The starting design is a nanobody modelled against a cyclin N-terminal domain-containing protein from darkling beetles (Tenebrionidae). It sits on a mostly helical surface, using all three CDR loops and a little of its framework.

Target sequence: MCLENESDLLSHWFLDIGKKSNMYNEPMLGEKTVKFFKQICDTFEQNTHVFIMSVEVAENYLRTKKSKNEKIADPLLAAVTISFICHKCEGALESLKVKHIVDLLFQLSKKSYSARQVLGMEGDILITLNGIIQMTTVLDDMDVIIEKYMSESRLKGSIRPLCLKILEYVYFERKKWFQQLKEIYSQNKECMNVFQHLISSKFYVPVSVLITAIELTHYRHVLDVDTVLADVTKHTKIHEDHVRLFAAKIIEVIKC

Starting nanobody: QVQLQESGGGLVQAGGSLRLSCAASGRTSNIISMGWYRQAPGKERELVATILKIGEAFYADSVRGRFTIARDNAKNTVYLQMNSLNPEDTAVYYCNAGVWDLSTLRRTDYWGQGTQVTVSS

Folding the sequences together gives this model.
Amino acid sequence: MCLENESDLLSHWFLDIGKKSNMYNEPMLGEKTVKFFKQICDTFEQNTHVFIMSVEVAENYLRTKKSKNEKIADPLLAAVTISFICHKCEGALESLKVKHIVDLLFQLSKKSYSARQVLGMEGDILITLNGIIQMTTVLDDMDVIIEKYMSESRLKGSIRPLCLKILEYVYFERKKWFQQLKEIYSQNKECMNVFQHLISSKFYVPVSVLITAIELTHYRHVLDVDTVLADVTKHTKIHEDHVRLFAAKIIEVIKC
Amino acid sequence: QVQLQESGGGLVQAGGSLRLSCAASGRTSNIISMGWYRQAPGKERELVATILKIGEAFYADSVRGRFTIARDNAKNTVYLQMNSLNPEDTAVYYCNAGVWDLSTLRRTDYWGQGTQVTVSS
């Protein structure tokens, strides 16, 4: 007989290696391109979720094109169109129109794009991805972790904006920290298997972001990082040093 | 490893303004936050404001709206602009720097010597 309580449900979540995320894949996008997606999102006042979706869609699109030996003839048109797709998926109150996209493309390139070109690119992206845009992201996993460990409402409301900002830096600097971690775990096949497990799990990135946020703020005087990490180890059987190592890499990249 | 030099304390009348500064020197590359705490006589040291290297600032409820923390990344210096001061703001103000220790994977805190702020009626 299964007992349904919060602890039992979360224990299953901590072991979940759900659908593979782009986090375990070799990064294709550099810092410059990822920051460009952030710029587009800021220009259109889009939230962090649209930013993350845009980066994930761009990674999937580029990876699929490479696997088919297909080139992206117009990377700028592709990038802005991906952001447009992700905006529409989010269902924002004020909808962007193709005209806004055409205007942005002109401002960025000084070339006149047509609505037909934007809609054609949209079609190519959707066909390339078999019509599949992943709507759930690591941000959803971040919210699970925040709810678990920051249940007091004053703490939860304060730390979430910082966690989202740190998560943006995790995306900006993904090539750097991914290569650094991969090198650390590259000693043998068993260590590489641990790395693949960690990066593909739902808990690893969100817990590491939360630990970083606590250590950066006065909330470290109220919430003990060692207590959080002991609980994560209880659920996952993963030694806390793996999380502390990634948090150290996150801190290293945000110091810049 | 990190040294903190405060300046700008003193005596001011209620309703007045004062600006504190704190310059960090030494091994400053691993500083992840800087801020201000204060301690009034007979009370525990309490947070006033903190600012992260990534730009986020946090304030105690008692100073929100009156105090502003800012940083100069090039100089590793943090400033606390204190406006609308009242006698309850009278305390020794301490600069704090949080430093990430890469060998232990933990935060270490460094403190200045403190600067007296006195607000007269």

Numbering runs sequentially along each chain, with no antibody scheme. Below, residues numbered under 122 are the binder's and higher ones are the target's. All structures and binding outcomes here are computed, and none is measured in the lab.

CDR1 hydrogen-bonds to the target's K255, while CDR2 covers a largely nonpolar patch around L162, Y169, L216 and I254. In CDR3, W100 lies against A248 and I251, and R106 and D109 form salt bridges with D226 and R220. Framework residues Y37 and L47 meet H221 and H218. Each candidate is built on the best design so far, the current lead, and compared with it.

The first candidate is K53→D + E56→Y in CDR2, where K53 rests against the target's K255 and E56 forms a salt bridge with K165. What the pair produces is weaker predicted binding, with no reliable placement on the target. Tyrosine cannot keep the salt bridge, and aspartate may be costly to bury, but either swap could be responsible.

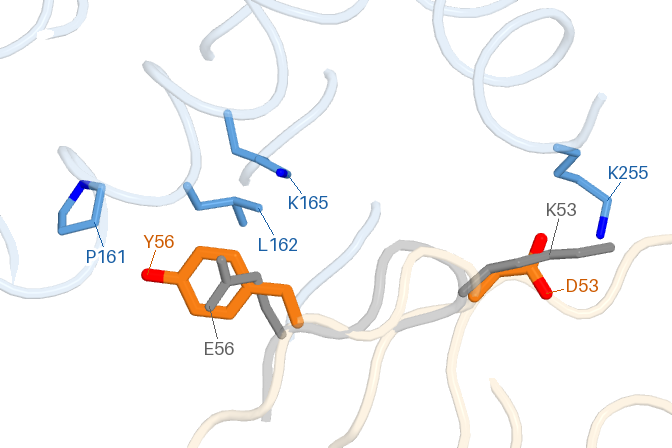
K53→D + E56→Y near target P161, L162, K165 and K255, with old side chains gray, new ones orange and target residues blue. Only one of the repeated predictions is pictured each time, with dashes for its possible hydrogen bonds; the text counts only contacts that most of the models share.

Next, E56→D + R107→K shortens the partner of K165 and replaces an arginine that lies along the target's E215 and R220, hydrogen-bonding to the E215 backbone. This seems to diminish predicted affinity sharply, and the model finds no convincing pose. Both charges are conserved, so geometry may be the issue. Lysine, for instance, lacks arginine's flat, hydrogen-bonding guanidinium group.

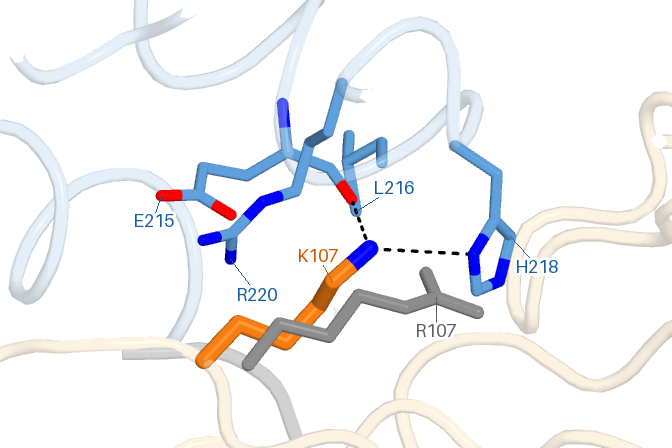
R107→K beside target E215, L216, H218 and R220.

I54→Q + F58→Y alters an isoleucine nestled against the target's K165, Y169 and I254, and a phenylalanine on L162 and T217. Against the target, this variant is predicted to perform far worse than the current lead, and its position is uncertain. Both swaps put polar groups on a greasy surface, where they may shed water without finding new partners.

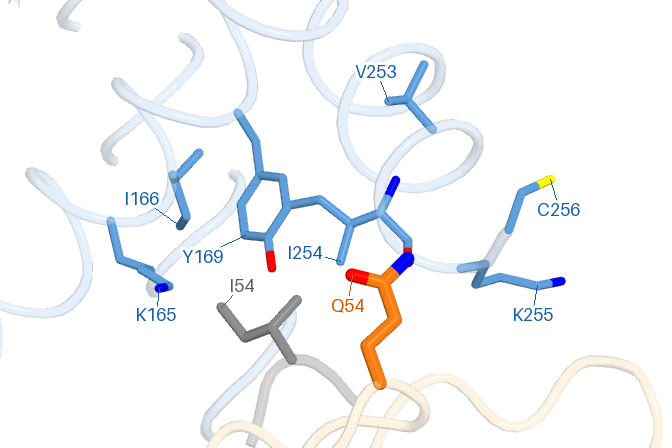
I54→Q among target K165, I166, Y169, I254 and K255.

R106→E reverses a charge that pairs with the target's D226 but also sits near the like-charged R244. Going by the prediction, it probably leaves the binder holding on far less tightly. No dependable pose emerges. The likely lesson is that repelling D226 costs more than attracting R244 could repay.

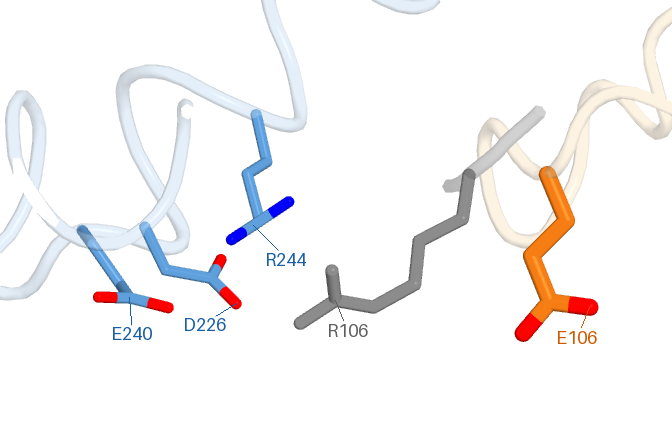
R106→E with target D226, E240 and R244.

Now try K53→V alone, replacing the lysine that rests on the target's K255. Binding rises greatly, per the model, and this becomes the current lead. V53 still touches K255, while the neighboring L52 gains contact with T217 and I54 with I166. A compact nonpolar residue plausibly removes lysine-to-lysine repulsion and lets the loop settle closer.

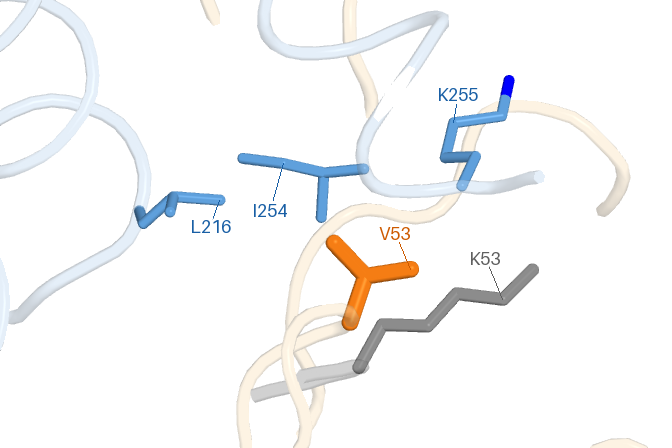
K53→V beside target L216, I254 and K255.

With V53 in place comes N30→Y + L105→H. N30 hydrogen-bonds to the target's K255, and L105 touches R244 and bonds to it through backbone. The result is tighter predicted binding, so both swaps join the lead. Y30 trades the hydrogen bond for packing against K255, and H105 keeps the R244 contacts while reaching L245 and A248. The rings may help by covering more surface, though their separate contributions are unknown.

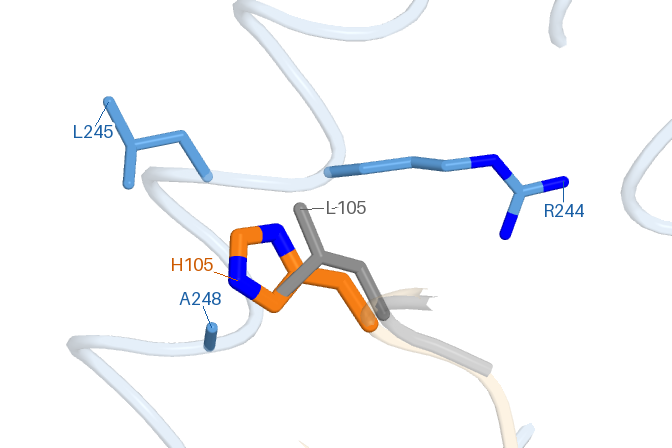
L105→H against target R244, L245 and A248.

R106→W + R107→W replaces the arginine paired with the target's D226 and the one lying along E215 and R220. The swaps seem to cut modelled affinity severely, leaving no trustworthy pose. Tryptophan offers plenty of surface, but it cannot form a salt bridge, and adjacent bulky rings may fit poorly in this charged region.

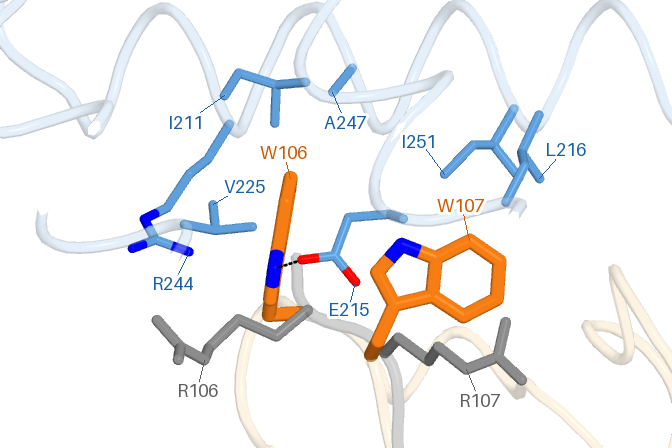
R106→W + R107→W near target E215, L216, V225, R244 and I251.

L52→R + W100→F changes a leucine seated on the target's L162, L216 and T217, and the tryptophan covering E215, A248 and I251. This variant is predicted to do far worse than the current lead. The nanobody also docks differently, with R52 pairing with D226 near R244, and F100 lying on H239, D241 and H242. A charge on the nonpolar patch, a smaller ring at 100, or both may make the original pose untenable.

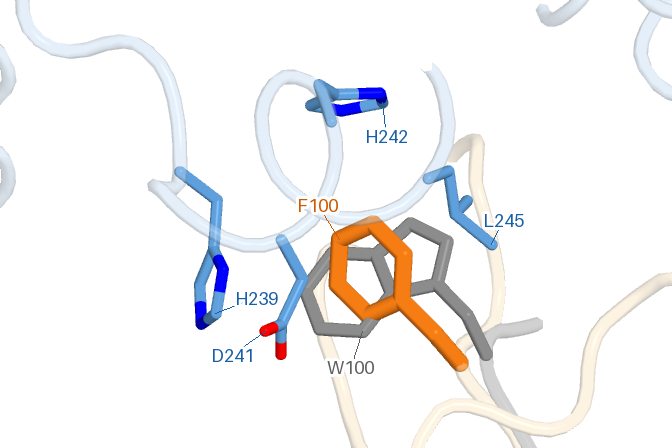
W100→F near target H239, D241, H242 and L245, with the old binder laid onto the new pose.

I54→V + N96→H trims the isoleucine that contacts the target's K165, I166, Y169 and I254, and replaces an asparagine that only grazes R220. The computed grip is probably much looser. V54 keeps a backbone hydrogen bond to K165 but no longer reaches I166 or Y169, and H96 makes no lasting contact. The binder's E56 loses its salt bridge and V53 leaves K255, although I31 and R107 gain hydrogen bonds. Valine may underfill the site, but the histidine could contribute too.

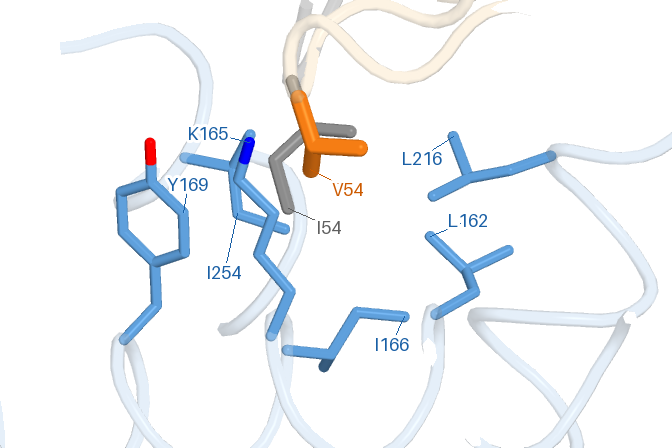
I54→V among target L162, K165, I166, Y169, L216 and I254.

Try I54→F alone, putting a larger side chain into that same hollow by the target's I166 and Y169. Binding drops, per the model. F54 touches L162, K165, L216 and I254, but loses I166, Y169 and the backbone bond to K165. Taken with the glutamine and valine candidates, this suggests the site cares about shape as well as hydrophobicity.

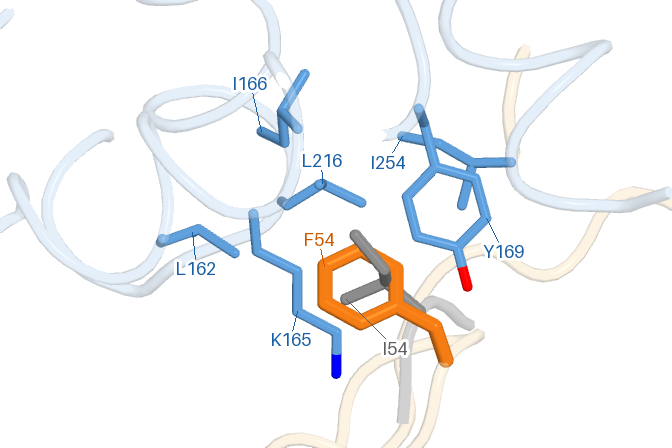
I54→F with target L162, K165, I166, Y169, L216 and I254.

L52→G + D109→N removes the side chain on the target's L162, L216 and T217, and neutralizes the partner of R220. What this produces is much weaker predicted binding. G52 hardly reaches L216, and N109 turns to hydrogen-bond with H218. In the framework, Y37 moves from H221 to the H218 backbone, and L47 loses H218. Small gains in CDR1 apparently cannot offset the missing packing and salt bridge.

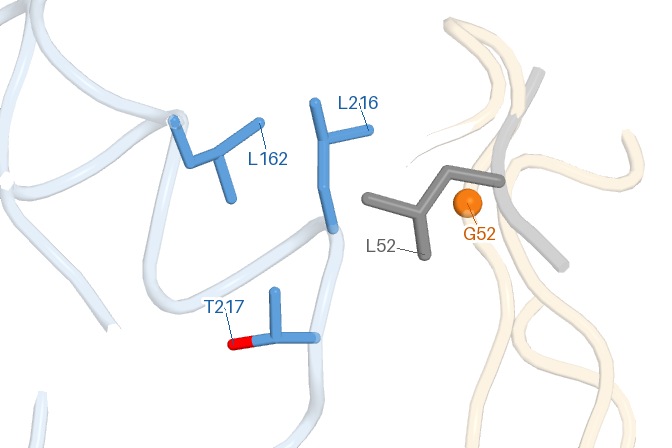
L52→G beside target L162, L216 and T217.

S33→T + D109→M changes a serine that just brushes the target's L216, along with the aspartate paired with R220. Affinity seems to fall steeply in the prediction, and no clear pose survives. This again points toward the R220 salt bridge, although D109 has only been changed alongside another residue.

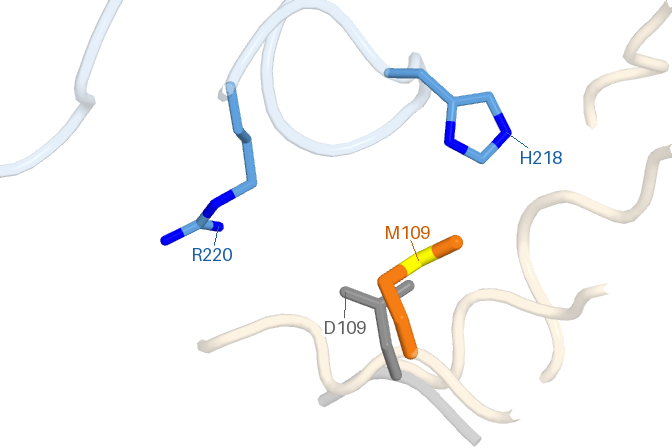
D109→M near target H218 and R220.

I32→N + E56→Q puts amides in place of an isoleucine on the target's L216 and I251 and the glutamate paired with K165. Against the target, the variant is expected to fare far worse than the current lead. The model cannot place it with confidence. Asparagine is a poor match for those nonpolar neighbors and glutamine has no charge, so either could hurt.

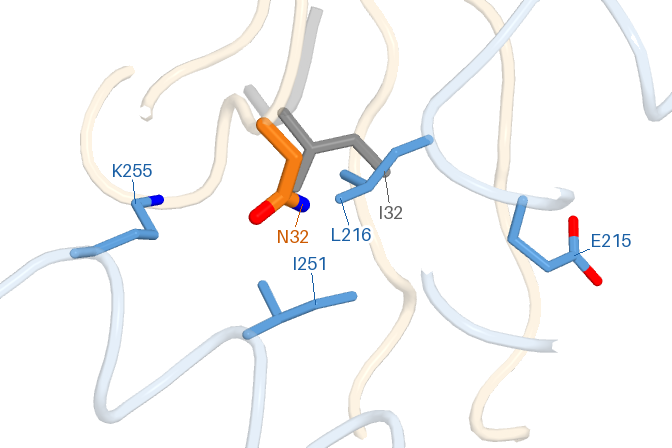
I32→N near target E215, L216, I251 and K255.

R106→Y alone replaces the arginine that bridges to the target's D226 and leans on R244. In the model, this likely leaves the binder much less tightly attached. Y106 still lies on R244 and hydrogen-bonds to D226. Further away, Y37 loses H221 and V53 loses I254, while I31 gains a backbone bond to K255. A neutral hydrogen bond appears to be no substitute for the charge pair, which also fits the glutamate and tryptophan results.

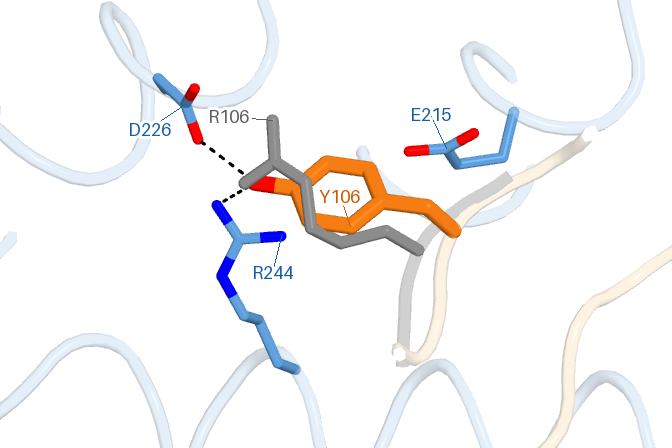
R106→Y with target E215, D226 and R244.

Then try E56→D + T108→V. E56 both pairs with and packs against the target's K165, whereas T108 has no consistent target contact. Binding rises, per the model, and both swaps are kept. D56 retains the salt bridge without the packing, and V108 still stays off the target, so the contacts do not explain the gain. E56→D also appeared in the unsuccessful pair with R107→K. That casts suspicion on the lysine, although the lead has changed in between.

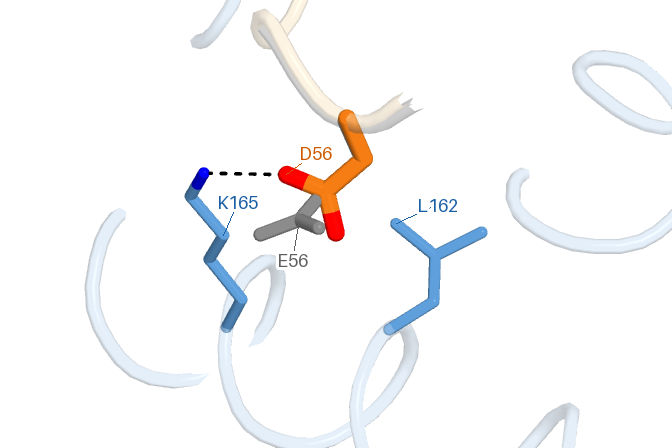
E56→D beside target L162 and K165.

That candidate is the best overall, carrying N30→Y + K53→V + E56→D + L105→H + T108→V. It is predicted to bind far better than the starting design, with a confidently modelled interface in which R106 pairs with the target's E240 as well as D226.

Final nanobody: QVQLQESGGGLVQAGGSLRLSCAASGRTSYIISMGWYRQAPGKERELVATILVIGDAFYADSVRGRFTIARDNAKNTVYLQMNSLNPEDTAVYYCNAGVWDLSTHRRVDYWGQGTQVTVSS

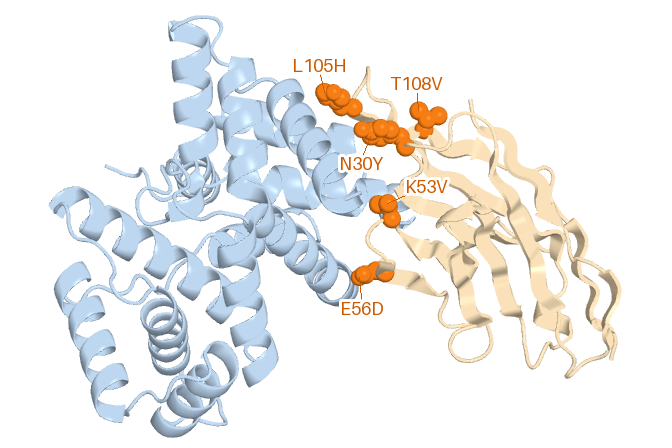
The whole final complex, with the target pale blue, the binder pale orange and the side chains that differ from the start as orange spheres.

For this target, the predictions favor a closely fitted nonpolar core. That means I32, L52, I54, F58 and W100 on the binder, covering the target's L162, I166, Y169, L216, T217, A248, I251 and I254. Beside K255, a small hydrophobic residue at 53 gives the clearest gain. Rings at 30 and 105 are favored as a pair, and Y37 and L47 keep the framework against H221 and H218.

Around that core, the predictions favor matched charges: an acid at 56 for K165, arginine at 106 for D226 and E240, and aspartate at 109 for R220, with R107 lying along E215. They argue against lysine at 53, reshaping I54, making the core polar or hollow, and giving up a salt bridge for a neutral contact. The evidence is firmest at 53, 54 and 106, where single swaps isolate the effect, while the rest relies on paired swaps and modelled contacts.